# Replacing residues on a nanobody against ribosomal protein S6

The starting design is a 116-residue nanobody, modelled against the helical and strand surfaces of a land plant 30S ribosomal protein S6.

Target sequence: MPLYDFVVMVKPAVDRRGLVELMKRLGERVYSRNGVVTNIKSFGRVNLAYGIRKRDGRFFEGQMMQMSIMVPPAFPQELNFLNKDERLLRWMLIKNRGNNWSKVGKET

Starting nanobody: EVKLVESGGGLVQPGGSLRLSCAASGSTFRIFLMGWYRQTPGKQRDLVADIIGEDDIRYGDSVKGRFTISRDNTKNTVYLQMNSLKPEDTAVYYCYGEGLLSGSYWGQGTQVTVSS

Numbering runs sequentially along each chain, not by an antibody scheme. All structures and changes in binding here are computed, and none is confirmed by measurement.

In the binder's CDR1, R30 rests on target Y31, F32 on target V20, M23 and I40, and L33 on target R16. In CDR2, D50 and D56 form salt bridges with target R16, while I52 and the like-charged R58 lie against it. I52 also touches target S42, to which D56 hydrogen bonds. In CDR3, E98 lies on target V20 and pairs with target K24, L100 meets target M23, V37 and I40, and L101 covers target E28 and Y31.

Each round modifies the running best, initially this design. Replacements are always in the binder.

## Round 1

How does E98G + G99M + L101Y compare with the running best in predicted affinity?

It falls short. Glycine at 98 gives up the salt bridge to target K24 and the contact with target V20, while M99 only grazes K24. Y101 keeps target E28 but loses target Y31, as does binder R30. New contacts from binder F32 and L33 apparently cannot compensate, and the starting design stays.

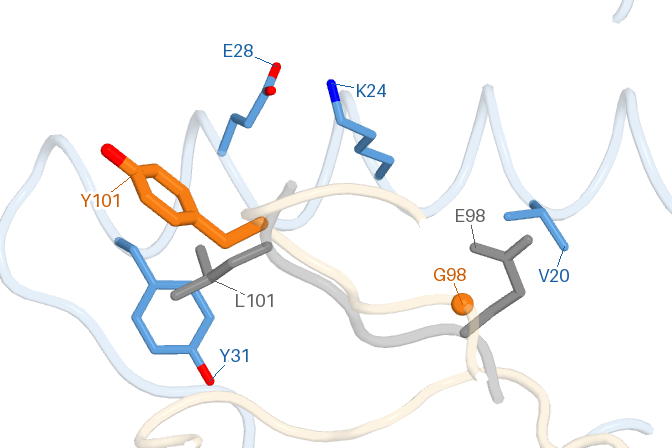
L101Y and E98G near target V20, K24, E28 and Y31, with old side chains gray, new ones orange and target residues blue. Throughout, dashed lines are the polar contacts of just the one model drawn; some don't hold up in repeat predictions, and the text doesn't count them.

## Round 2

Is the binder predicted to bind better with F32L + I52T + S102L?

No, far worse, and the variant cannot be placed reliably on the target. Binder F32 had covered a hydrophobic patch, I52 had lain against target R16 and S42, and S102 had no lasting contact. Putting polar threonine at 52 may weaken the packing there, but any of the three could be responsible.

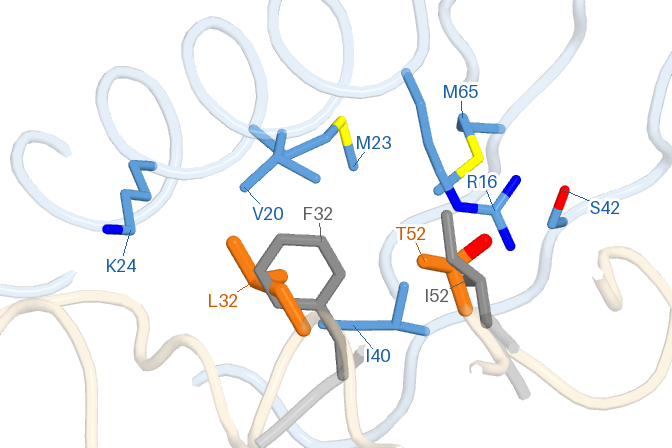
F32L and I52T with target R16, V20, M23, I40 and S42.

## Round 3

Does L33Y + D50Q + L101H undermine the running best's predicted binding?

Yes, severely, leaving no dependable binding arrangement. Binder L33 and D50 both met target R16, and L101 met target E28 and Y31. Neutral glutamine cannot reproduce the D50 salt bridge, a plausible cause, though the two lost leucines may also matter.

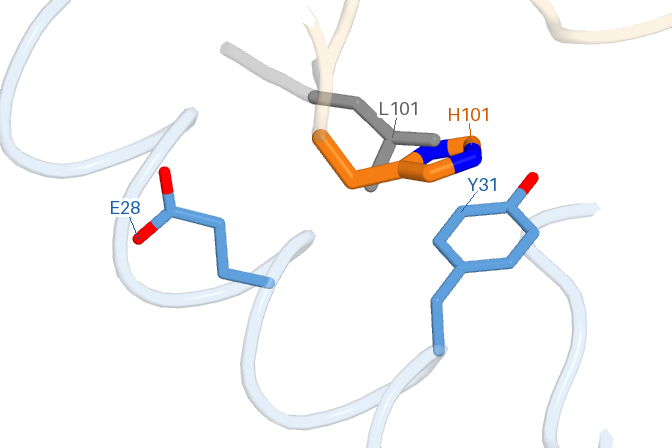
L101H beside target E28 and Y31.

## Round 4

Is the D50R + R58K + G103H variant expected to bind less or more avidly than the running best?

Far less avidly, and its position on the target is uncertain. D50R turns a partner of target R16 into a likely source of repulsion, while R58K keeps a positive charge nearby. Histidine also adds bulk where binder G103 just brushed target K24. The starting design remains the running best.

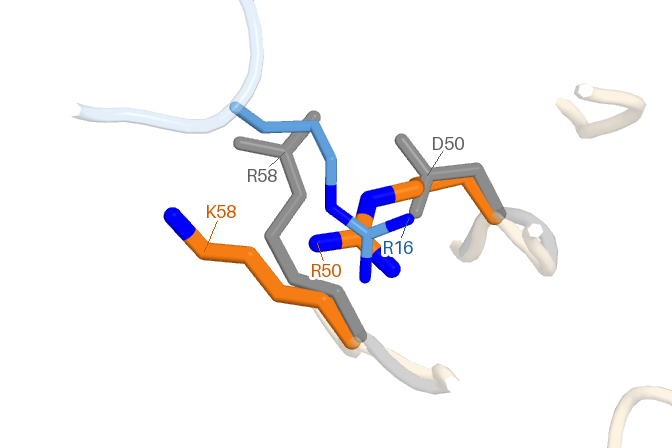
D50R and R58K near target R16, with the variant laid onto the earlier design's pose.

## Round 5

After I52L + E54Q + S104G, how well is this binder predicted to bind?

Probably better than before. Binder L52 keeps target R16 and S42 and also reaches target M65, perhaps because leucine branches farther from the backbone than isoleucine. Neither Q54 nor G104 holds a steady contact, but the backbone of binder G99 gains a hydrogen bond to target K24. All three replacements enter the running best.

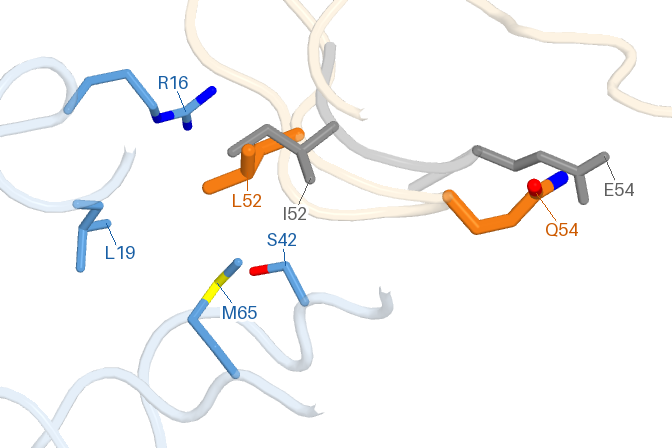
I52L and E54Q with target R16, L19, S42 and M65.

## Round 6

Where does F32M + D50Y + L52S stand against the running best in predicted affinity?

It falls far short, with no trustworthy placement. Tyrosine removes the charge that paired with target R16, serine strips away the hydrocarbon that reached target M65, and methionine replaces the ring on target V20, M23 and I40. Their effects cannot be separated, but losing D50 and putting a small polar residue at 52 have each accompanied a collapse before.

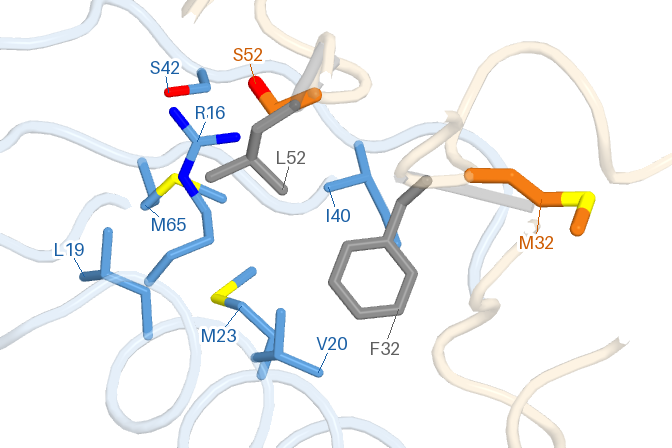
F32M and L52S near target R16, V20, M23, I40 and M65, with the variant laid onto the earlier design's pose.

## Round 7

Does L100A + G103L improve predicted binding?

No, it is far worse, and no convincing complex emerges. Binder L100 had nestled against target G27, V37 and I40, a space alanine probably cannot fill. Alternatively, leucine at 103 may crowd the loop near target K24 or restrict a backbone that needs glycine.

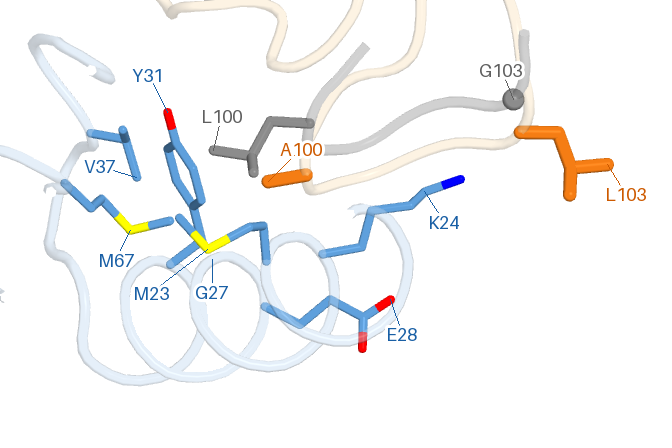
L100A and G103L with target M23, K24, G27 and V37.

## Round 8

Does L100I + L101M erode the running best's predicted affinity?

No, it keeps pace. Binder I100 retains target G27 and I40 and trades V37 for M23 and M67, while M101 covers target E28 and Y31 as leucine did. Similar size and hydrophobicity seem sufficient here. With no gain, both leucines stay.

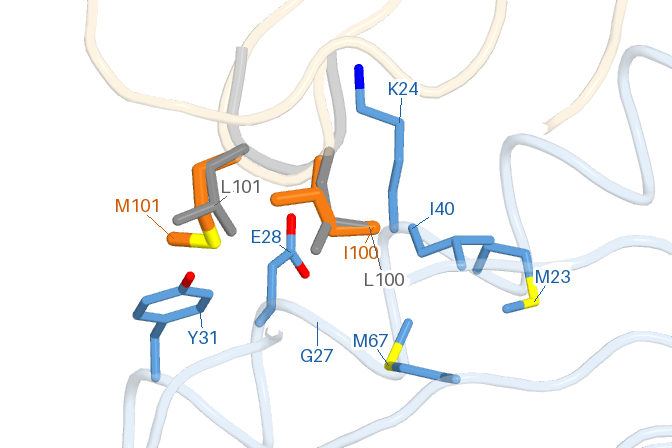
L100I and L101M with target M23, G27, E28, Y31, I40 and M67.

## Round 9

Should R30N + R58N + L101R make predicted binding less or more avid?

It is about equally avid. Binder N30 keeps arginine's hydrogen bond to target Y31 but not its packing. N58 removes a positive charge beside target R16, yet scarcely contacts it. R101 rests on target Y31 and forms no salt bridge with target E28. Small gains and losses may cancel, and nothing is carried forward.

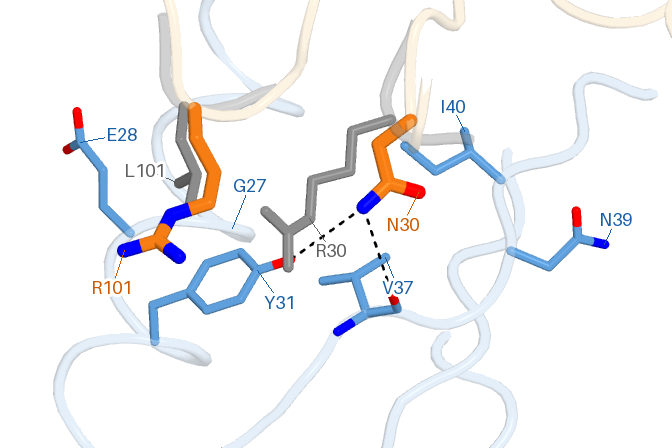
L101R and R30N near target E28, Y31, V37 and N39.

## Round 10

How well is the binder expected to bind after F29V + I31F + G99P?

Probably better than before. Neither V29 nor F31 of the binder has a steady target contact, and the old F29 only skimmed target V37. P99 preserves the backbone hydrogen bond to target K24, and binder L100 adds another. Proline may steady CDR3 in a suitable shape, though its contribution is not isolated. The variant becomes the running best.

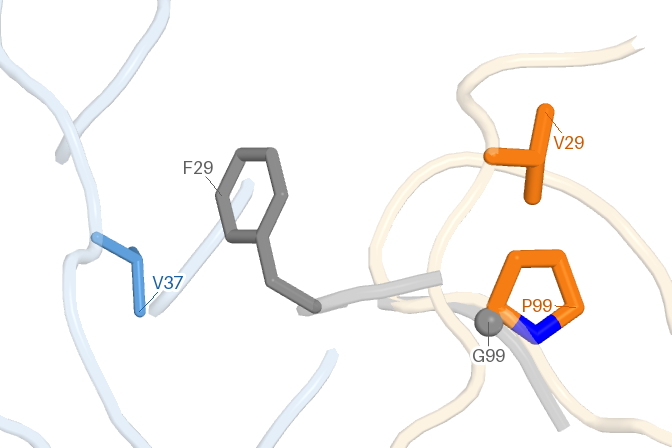
G99P and F29V with target V37.

## Round 11

How does the predicted affinity of R30I + F32V compare with that of the running best?

It outperforms it. Binder R30 had by now only a glancing contact with target T38, whereas I30 settles against target N39 and I40. V32 keeps phenylalanine's partners, target V20, M23 and I40, and adds K24.

Elsewhere, binder V29 reaches target Y31, Q54 makes a backbone-to-backbone hydrogen bond with target I40, and L52 trades target S42 for L19. Binder E98 loses its packing against target V20 and K24. Compact, β-branched side chains may let CDR1 seat more closely, which would also fit the poor showing of variants with the longer L32 and M32. Both replacements are kept.

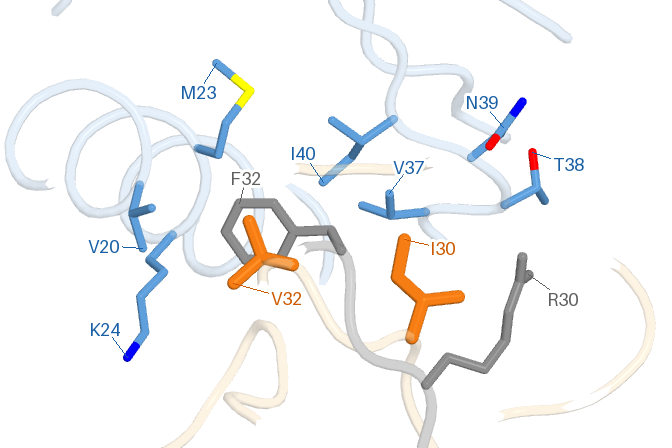
F32V and R30I with target V20, M23, K24, T38, N39 and I40.

## Round 12

Does V29S + R58N give better predicted binding?

No, about the same. Binder S29 makes only faint contact with target Y31, where valine had packed. N58 still lies against target R16 without the like charge, but binder L52 loses touch with R16. Relief of repulsion may offset the lost packing. The running best is unchanged.

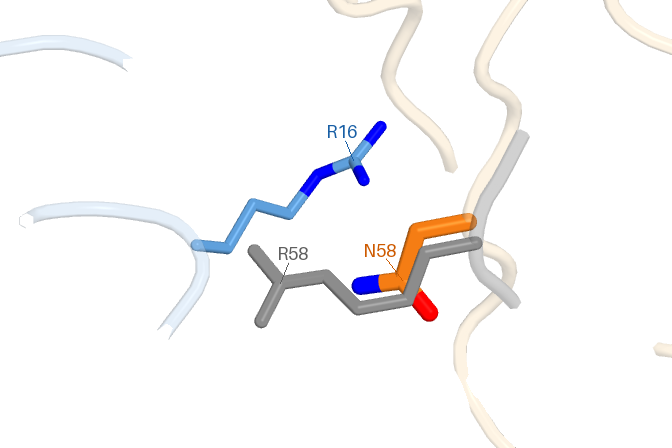
R58N beside target R16.

## Round 13

Is I57T + R58N + L101R predicted to undermine the running best?

No, it holds level. Position 57 hardly meets target R16 with either side chain, N58 stays against R16, and R101 keeps target Y31 but not E28. Binder V29, I30 and V32 each lose a contact, while L52, E98 and L100 each gain one. The interface appears to shift without improving, and the variant is set aside.

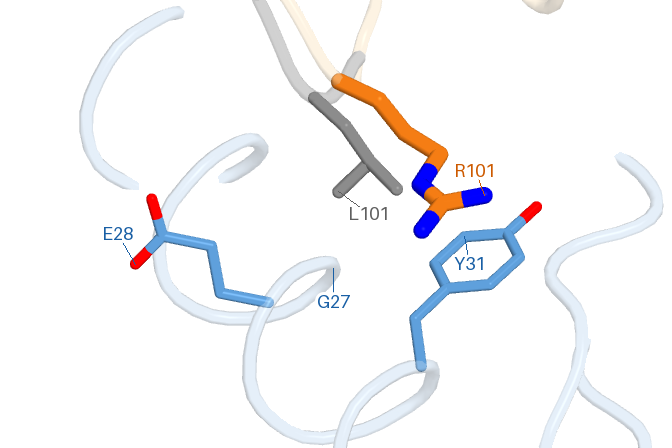
L101R near target G27, E28 and Y31.

## Round 14

Is D55E + Y96F + L101I modelled as binding less or more avidly?

Less avidly. Binder D55 had a hydrogen bond to the backbone of target S42, which E55 loses. F96 drops tyrosine's marginal contact with target R17, while I101 retains target E28 and Y31. The clearest suspect is glutamate, whose extra carbon may carry the charged group out of position. None of these is kept.

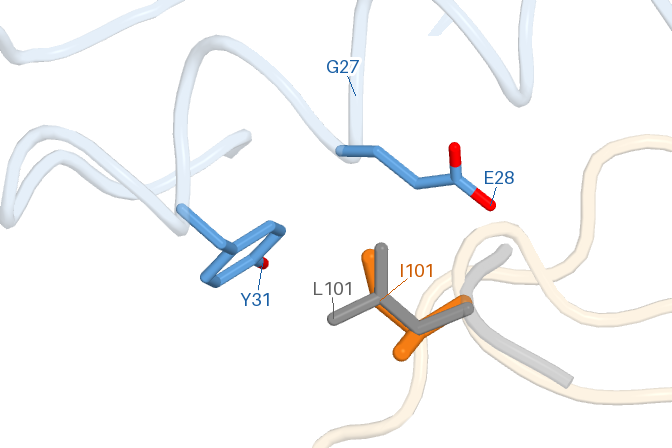
L101I near target G27, E28 and Y31.

## Round 15

After I51L + E98L + L101P, how does predicted binding stand?

Probably weaker than before. Binder E98 had salt bridges with target R17 and K24, despite lying near the like-charged target E21. Leucine merely leans on K24. P101 loses target E28, and position 51 remains peripheral.

Backbone hydrogen bonds to target K24 rearrange, and binder V29 and I30 lose contacts. Together with round 1, this suggests that the acid at 98 is useful, although position 101 changes in both rounds. The running best stands.

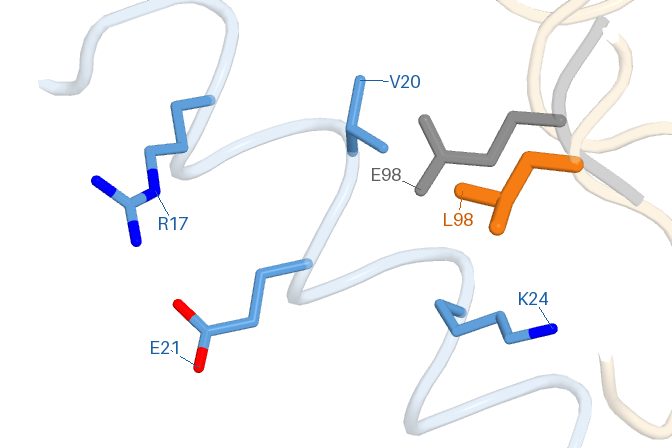
E98L with target R17, V20, E21 and K24.

## Round 16

How does I51R + L52M measure up to the running best in predicted affinity?

It falls short and is dropped. Binder M52 meets target R16, L19 and M65 just as leucine did, and R51 only brushes R16. CDR1 loses contacts with target Y31, N39 and I40, but round 13 tolerates the same losses. The contacts therefore leave this result unexplained.

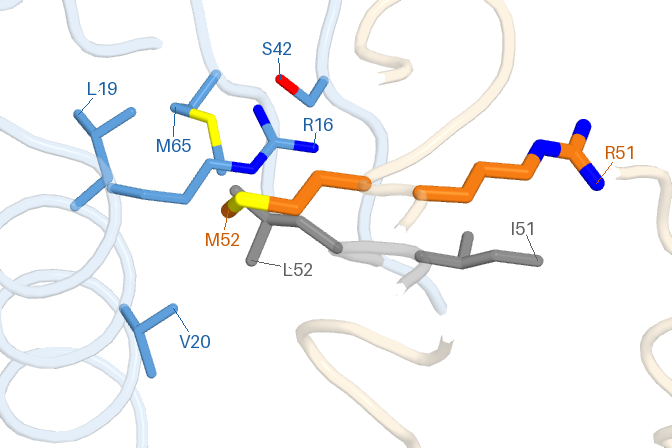
L52M and I51R with target R16, L19, S42 and M65.

## Round 17

Is predicted binding better with V29A + R58N + L101R?

No, about the same. Binder A29 lets go of target Y31, R101 touches Y31 but not E28, and N58 remains on target R16. Binder I30 and V32 lose contacts and Q54 loses its backbone hydrogen bond, while L52, E98 and L100 gain contacts. These changes seem to balance, so the running best stays.

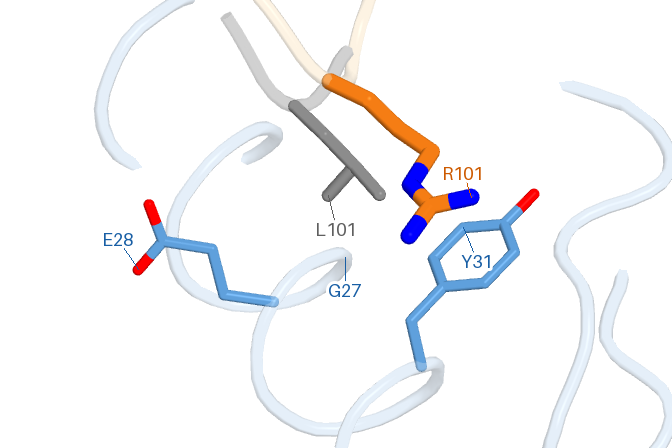
L101R beside target G27, E28 and Y31.

## The best design and what the target wants

The best design comes from round 11 and carries F29V + R30I + I31F + F32V + I52L + E54Q + G99P + S104G. It is predicted to bind far better than the start, with a confidently modelled interface.

Final nanobody: EVKLVESGGGLVQPGGSLRLSCAASGSTVIFVLMGWYRQTPGKQRDLVADILGQDDIRYGDSVKGRFTISRDNTKNTVYLQMNSLKPEDTAVYYCYGEPLLSGGYWGQGTQVTVSS

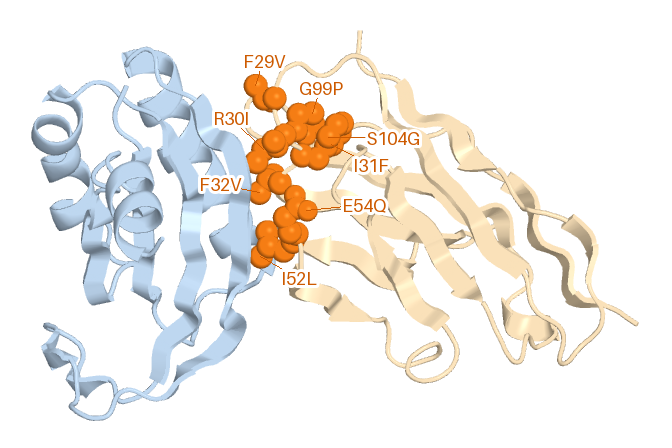
The whole final complex, with the target pale blue, the binder pale orange and side chains that differ from the start as orange spheres.

Because replacements come in groups, each position's role is an inference. The predictions favor acids facing the target's basic helical residues: binder D50 and D56 at target R16, and binder E98 at target R17 and K24. They also favor the short D55 for reaching the backbone of target S42.

Between these polar anchors, they favor aliphatic side chains: binder I30 against target N39 and I40, V32 on target V20, M23 and I40, L52 by target L19 and M65, and leucine or isoleucine at 100 near target G27. Proline at 99 appears to suit a CDR3 whose backbone hydrogen bonds to target K24. The edges are more permissive, accepting serine or alanine at binder position 29, asparagine at 58, and methionine or arginine at 101.

The predictions argue against removing the acids at binder positions 50 and 98, putting small polar residues at 52, shrinking 100 to alanine, or replacing G103 with a bulky side chain.